# Designing a minibinder for D,D-heptose 1,7-bisphosphate phosphatase

The target is D,D-heptose 1,7-bisphosphate phosphatase from Lentisphaerota.

Target sequence: MRQRYVFLDRDDTLIVDKQYLREPAGIEFTPRALEGLQRLQAAGYGLVLVTNQSGIGRGLLTENDLAAVHARLRELLARQGLALDAIYYCPHHPQDGCRCRKPATGMLEQACRDFAVDIAQSVMIGDSEADIRMGRAFGLATIQLRLDDSRPNHGADYLAADLAEAADWLLKRPPSPHGKHAEG

Starting binder: MDLERLFDIITNILYVPEANRPAFFRRLARSFSDEEAREIAARLREYGLEELARDFERAFEEVRQ

Backbone model:
Amino acid sequence: MRQRYVFLDRDDTLIVDKQYLREPAGIEFTPRALEGLQRLQAAGYGLVLVTNQSGIGRGLLTENDLAAVHARLRELLARQGLALDAIYYCPHHPQDGCRCRKPATGMLEQACRDFAVDIAQSVMIGDSEADIRMGRAFGLATIQLRLDDSRPNHGADYLAADLAEAADWLLKRPPSPHGKHAEG
Amino acid sequence: MDLERLFDIITNILYVPEANRPAFFRRLARSFSDEEAREIAARLREYGLEELARDFERAFEEVRQ
């Protein structure tokens, strides 16, 4: 009973990066993000957010600040008929050596403990090298969002301008052959 | 299921809008064992959320058919 998921980054993937966002009012969706997620959800994907939030470890925002931002985010998504199954975040300073900060895979490992994830039919979508490296290390298909053409390709399976284009690619690709074979 | 994981699941249930609940509960039902589902339903009832618990149990029965 494993299921397919979209794991997505928050900043510069779902919402515009506001550098240590503390204020719920500062939420601004990236171009065509809502359209893309609506199509993926309608196709049966669960939606899970995975985000590095080092501002907490740096003392620039609190757990309560982040909770307020994420409560507002869920409210705004709900107005558009969208639901996140979960939000995972890493609160650590980059120098803490934790296992959850992307590109480490700890947040995806936790998601697989919480949900029956079909890794072969699931995807990581993000804008940064850390997102792509995490997704590849975990065996996910990877989509890099490139909001402008100047950004390098970090070795993702697909480059998309926005979440709607990412949805186009996902909904048109054939099913993974791994689901048909005993794994060695 | 450990208490932290159970709390996170209950929190996610409370944030999911009513219109999205059927699909979300089906994903939960496919993710959890019968024993885990009983733990989730019991915790919802402990919080006074009887209708949510019944809806969750119904989704679980449907997936198991």

All structures and binding effects described here come from computation, not from experiment.

## The binder's first and second helices

What happens when helix 2 of the starting binder takes N20L and R27Y? Computed binding goes down. Both substitutions trade polar side chains for more hydrophobic ones, but neither design settles into a reliable pose, so contacts cannot explain the loss.

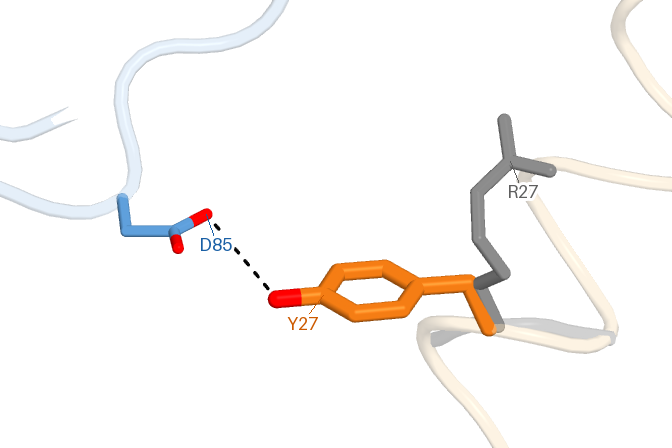
R27Y near the target's Asp85, with the old binder laid onto the new pose, the old side chain in gray, the new in orange and target residues in blue. Only one of the repeated predictions is pictured each time, with dashes for its possible hydrogen bonds; the description keeps to bonds found in a majority of the models.

How does the starting binder respond to I9Y and N12E in helix 1? The result is a predicted loss. The variant adds an aromatic ring and a negative charge, but its placement remains too uncertain to interpret. The starting design stays the running best.

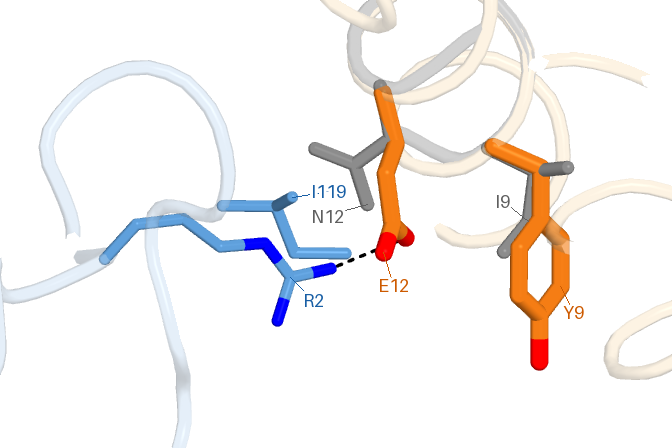
N12E and I9Y with the target's Arg2 and Ile119, the old binder laid onto the new pose.

What do N20Q and R30L do in helix 2? Together they are predicted to boost binding, and the running best now carries both. A defined pose emerges, in which the binder's Gln20 lies against the target's Gln41 and hydrogen-bonds to it, while binder Leu30 rests on target Met1 and Gln3. Glutamine's extra reach and leucine's uncharged surface could both help, though this variant cannot separate them.

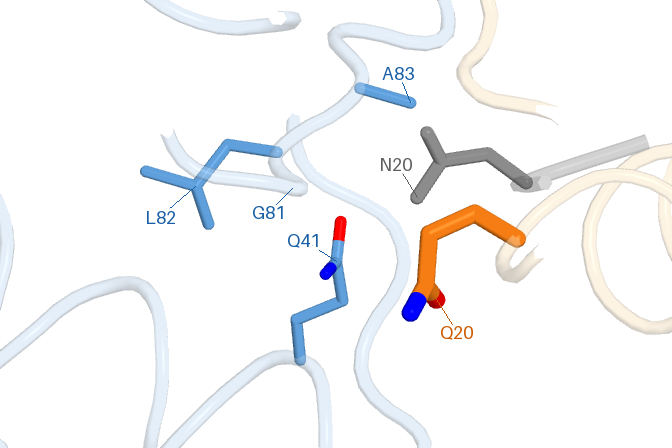
N20Q with the target's Gln41, Gly81, Leu82 and Ala83.

## Aromatic and charged positions

What follows from Y15L at the end of helix 1, paired with F32L in the loop after helix 2? Computed binding falls sharply, and no dependable pose remains. The binder's Tyr15 had lain across Ala71, Arg74 and Glu75 on a target helix, whereas its Phe32 only grazed target Asp114. Leucine may cover that helix less well than a broad ring, but Phe32 could also support the binder's fold.

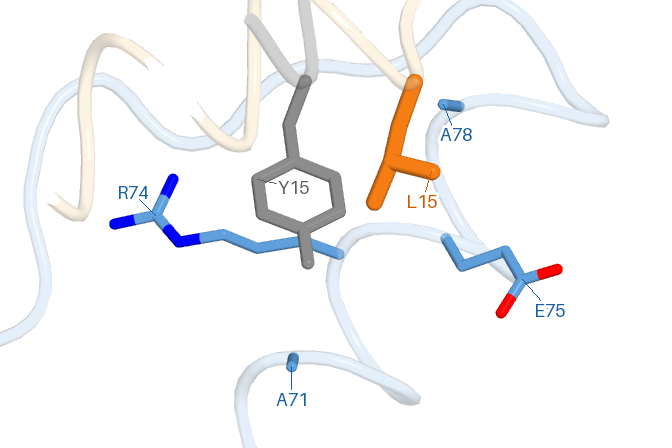
Y15L with the target's Ala71, Arg74, Glu75 and Ala78.

What is the effect of reversing a charge in helix 1 with D8R? It is predicted to diminish binding. The binder's Asp8 had no lasting contact, while Arg8 forms a salt bridge with target Asp114 and leans on target Tyr88 and Gln110. Binder Arg5 also gains a hydrogen bond to the target's Arg113 backbone, but binder Pro17 leaves target Gly81. The new contacts look favorable and do not readily explain the loss.

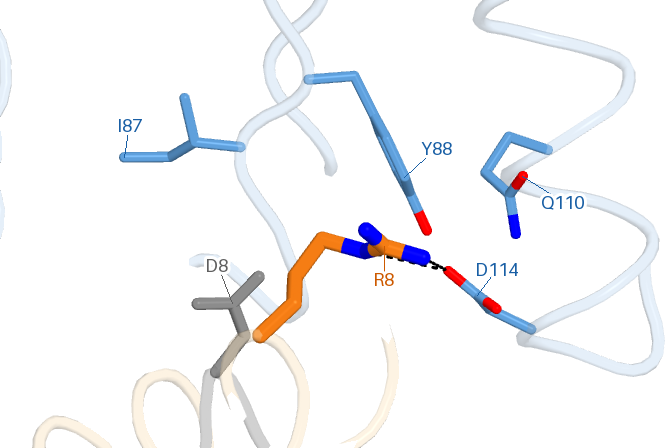
D8R with the target's Ile87, Tyr88, Gln110 and Asp114.

How do F24H and R26V fare in helix 2? They bring a large predicted loss, and the pose becomes uncertain. The binder's Phe24 had rested on target Asp85, while its Arg26 had no consistent partner. Histidine offers a smaller, more polar ring, and valine tends to sit poorly in helices, so either could be responsible.

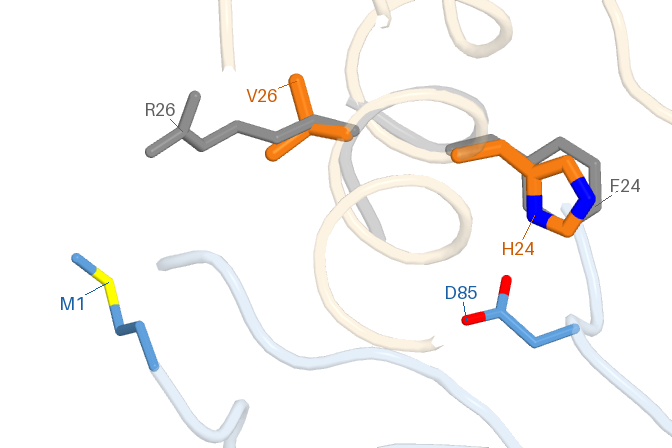
F24H and R26V with the target's Met1 and Asp85.

## Helix 2 and its neighbors

What comes of S31A in helix 2 together with I40L in helix 3? The pair is predicted to stabilize the complex greatly, and both enter the running best. The binder's Ser31 had touched target Phe115 and hydrogen-bonded to the target's Ala116 backbone. Ala31 gives up that bond but stays on the ring, and binder Arg27 gains contact with target Asp85.

Binder position 40 has no persistent target contact as either residue. Alanine's methyl group plausibly suits the aromatic surface, and both substitutions favor helices, but their shares of the gain are unknown.

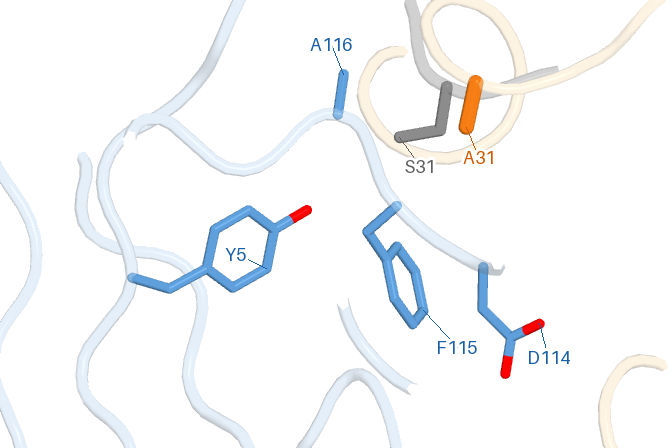
S31A with the target's Tyr5, Asp114, Phe115 and Ala116.

How does the new running best respond to F24P and L28I in helix 2? Computed binding drops steeply, leaving no reliable pose. The binder's Phe24 had covered target Asp85, and its Leu28 had pressed against target Phe115. Proline removes a ring and a backbone hydrogen-bond donor, while isoleucine branches closer to the backbone than leucine. Either may distort this face of the helix.

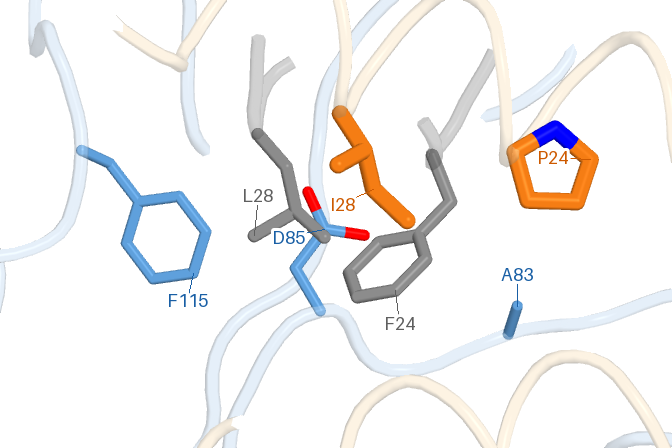
F24P and L28I with the target's Ala83, Asp85 and Phe115.

What about R26K and A31V in the same helix? The predicted loss is large, and the binder's placement becomes uncertain. Its Arg26 had only brushed target Met1 and Gln3, while its Ala31 sat against target Phe115. Since lysine keeps the positive charge, crowding by valine is a tempting explanation, but neither substitution is tested alone.

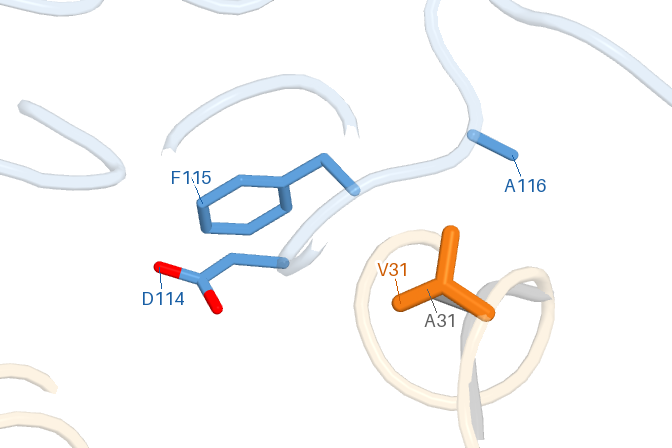
A31V with the target's Asp114, Phe115 and Ala116, the variant laid onto the earlier design's pose.

What happens when L30R alone restores the starting residue in helix 2? It is predicted to destabilize the complex severely. The binder's Leu30 had nestled against target Gln3, and with arginine no trustworthy pose is found. This isolates position 30 and suggests that a compact hydrophobic side chain suits the target's N-terminal segment better than a long, charged one.

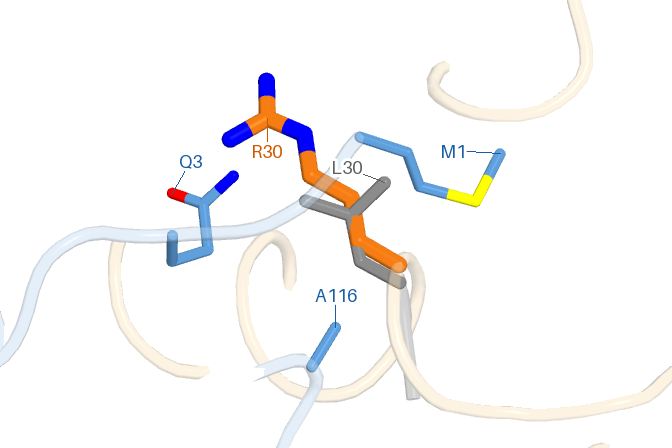
L30R with the target's Met1, Gln3 and Ala116.

## Around helix 1 and the loop after it

What does V16Q do in the loop between helices 1 and 2? Computed binding goes down. The binder's Val16 had packed against target Ala83, whereas Gln16 hydrogen-bonds to the target's Leu84 backbone. Binder Phe24 gains contact with target Phe115, but binder Asn12 loses its own bond to that Leu84 backbone and its packing against target Arg74. Glutamine appears to sacrifice a hydrophobic contact only to compete with a neighbor.

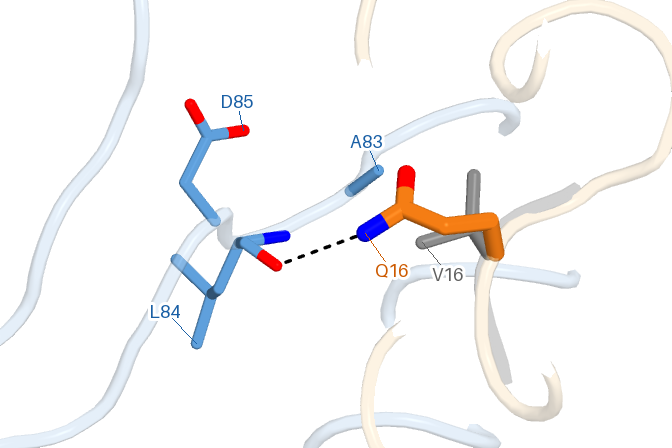
V16Q with the target's Ala83, Leu84 and Asp85.

How does D8R fare in helix 1 now that the binder carries Ala31 and Leu40? It gives a predicted gain and joins the running best. Where the binder's Asp8 had no stable partner, Arg8 forms a salt bridge with target Asp114, although binder Arg27 stops packing against target Asp85.

The same bridge formed in the earlier D8R variant, so it cannot alone explain the opposite outcomes. This time binder Pro17 keeps its contact with target Gly81, which may mean the revised binder accommodates arginine more easily.

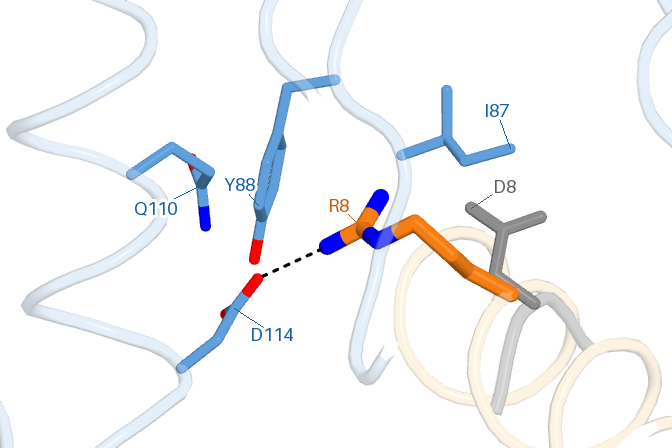
D8R with the target's Ile87, Tyr88, Gln110 and Asp114.

What results from combining V16Q in the loop with L30R in helix 2? The pair is predicted to diminish binding. The binder's Arg30 still touches target Gln3, and its Gln16 again swaps packing on target Ala83 for a bond to the target's Leu84 backbone.

Binder Arg5 and Gln20 gain bonds to the backbones of target Arg113 and Gly81, respectively. Binder Asn12, however, shifts onto target Ala86 and loses its hydrogen bonds to target Arg74 and the Leu84 and Asp85 backbones. The new bonds apparently do not make up for that network.

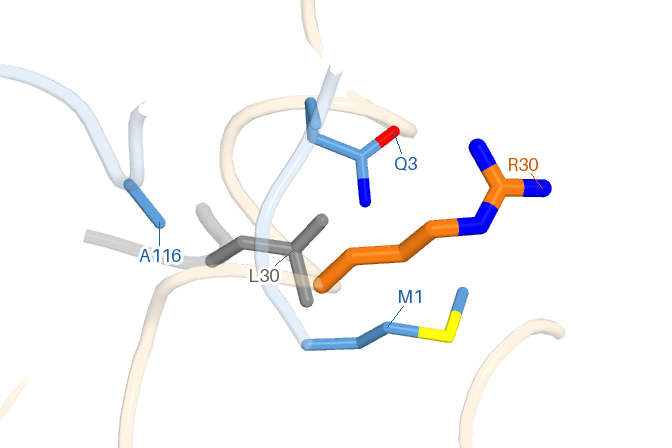
L30R with the target's Met1, Gln3 and Ala116.

## Positions 20 and 30 of helix 2

How does Q20L perform alongside L30R? The variant shows a predicted loss. The binder's Leu20 spreads over target Gln41, Leu82 and Ala83 but cannot form glutamine's hydrogen bond, and its Arg30 lies on target Met1 and Gln3. Despite some added packing elsewhere, binder Arg5 loses its packing and backbone bond at target Asp114, and binder Asn12 loses its bond to target Leu84. With L30R present, the loss cannot be assigned to Leu20.

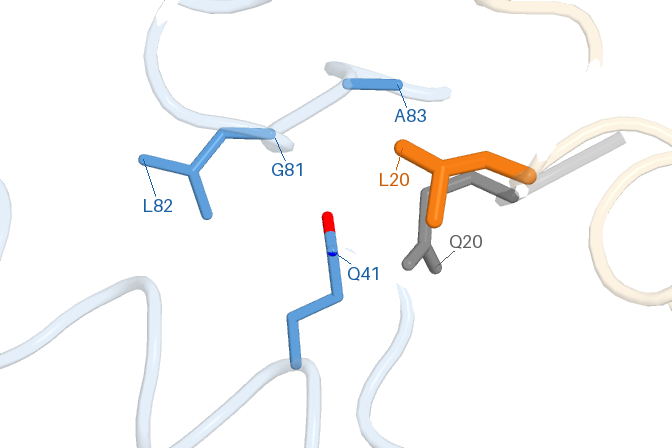
Q20L with the target's Gln41, Gly81, Leu82 and Ala83.

What does L30R do by itself in the binder that carries Arg8? Computed binding goes down sharply. The binder's Arg30 retains contact with target Gln3 and adds Met1, yet distant contacts suffer. Binder Arg5 and Asn12 lose their bonds to the backbones of target Asp114 and Leu84, respectively, and binder Tyr15 leaves target Glu75. Leucine may therefore help seat the whole binder. The contacts do not explain why the loss is larger here than with Gln16 or Leu20 present.

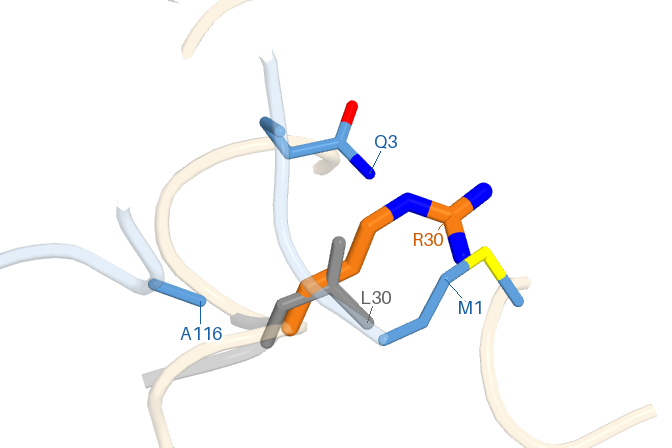
L30R with the target's Met1, Gln3 and Ala116.

What happens when Q20N shortens the amide side chain? It is predicted to destabilize the complex. The binder's Gln20 had bonded to target Gln41, while Asn20 instead bonds to the target's Gly81 backbone and touches target Ala83. Binder Arg5 moves its backbone bond from target Asp114 to Arg113, binder Asn12 loses its bond to target Leu84, and binder Tyr15 again leaves target Glu75. Glutamine's extra methylene seems to provide the reach this pose needs.

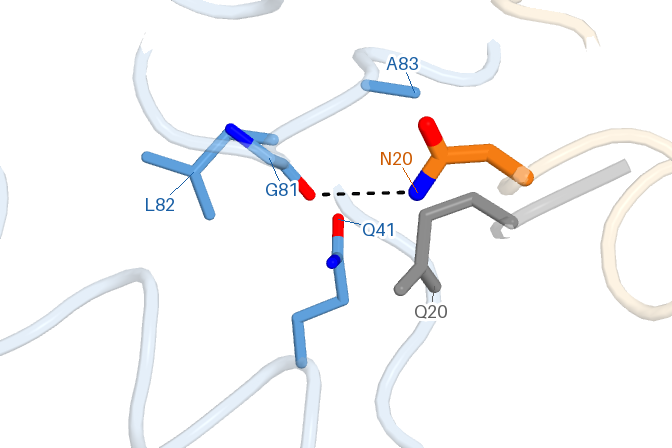
Q20N with the target's Gln41, Gly81, Leu82 and Ala83.

## What the target wants from a binder

The overall best design carries D8R, N20Q, R30L, S31A and I40L. It has a confidently modelled interface and a large predicted gain over the start.

Final binder: MDLERLFRIITNILYVPEAQRPAFFRRLALAFSDEEARELAARLREYGLEELARDFERAFEEVRQ

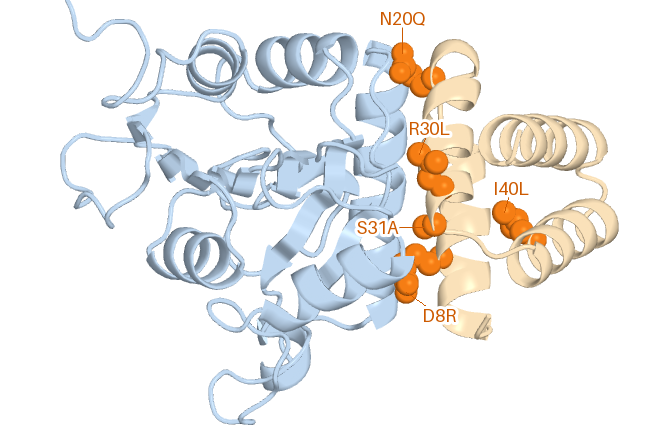
The whole final complex, with the target in pale blue, the binder in pale orange and side chains that differ from the start as orange spheres.

On the binder's helix 1, the predictions favor positive charges at positions 5 and 8 to meet target Asp114, though Arg8 helps only once Ala31 and Leu40 are present. They retain binder Asn12, whose amide bonds to target Arg74 and the Leu84 and Asp85 backbones, and binder Tyr15, whose ring covers the target helix around Arg74. In the binder's following loop, nonpolar Val16 and Pro17 sit against target Ala83.

On the binder's helix 2, the predictions favor glutamine at 20 to reach target Gln41 and leucine at 30 against target Gln3, both supported by single substitutions. The case for its other residues rests on paired substitutions and the final model: Phe24 on target Asp85, Arg27 in a salt bridge with that aspartate, Arg26 bonded to target Gln3, and Leu28 and the small Ala31 against target Phe115.

The predictions most clearly discourage arginine at binder position 30, glutamine at 16 and asparagine at 20. They also suggest caution about replacing the binder's interface rings or putting proline or β-branched residues into helix 2. A new contact is no guarantee of better computed binding, especially when existing ones, such as those of binder Asn12, are lost along the way.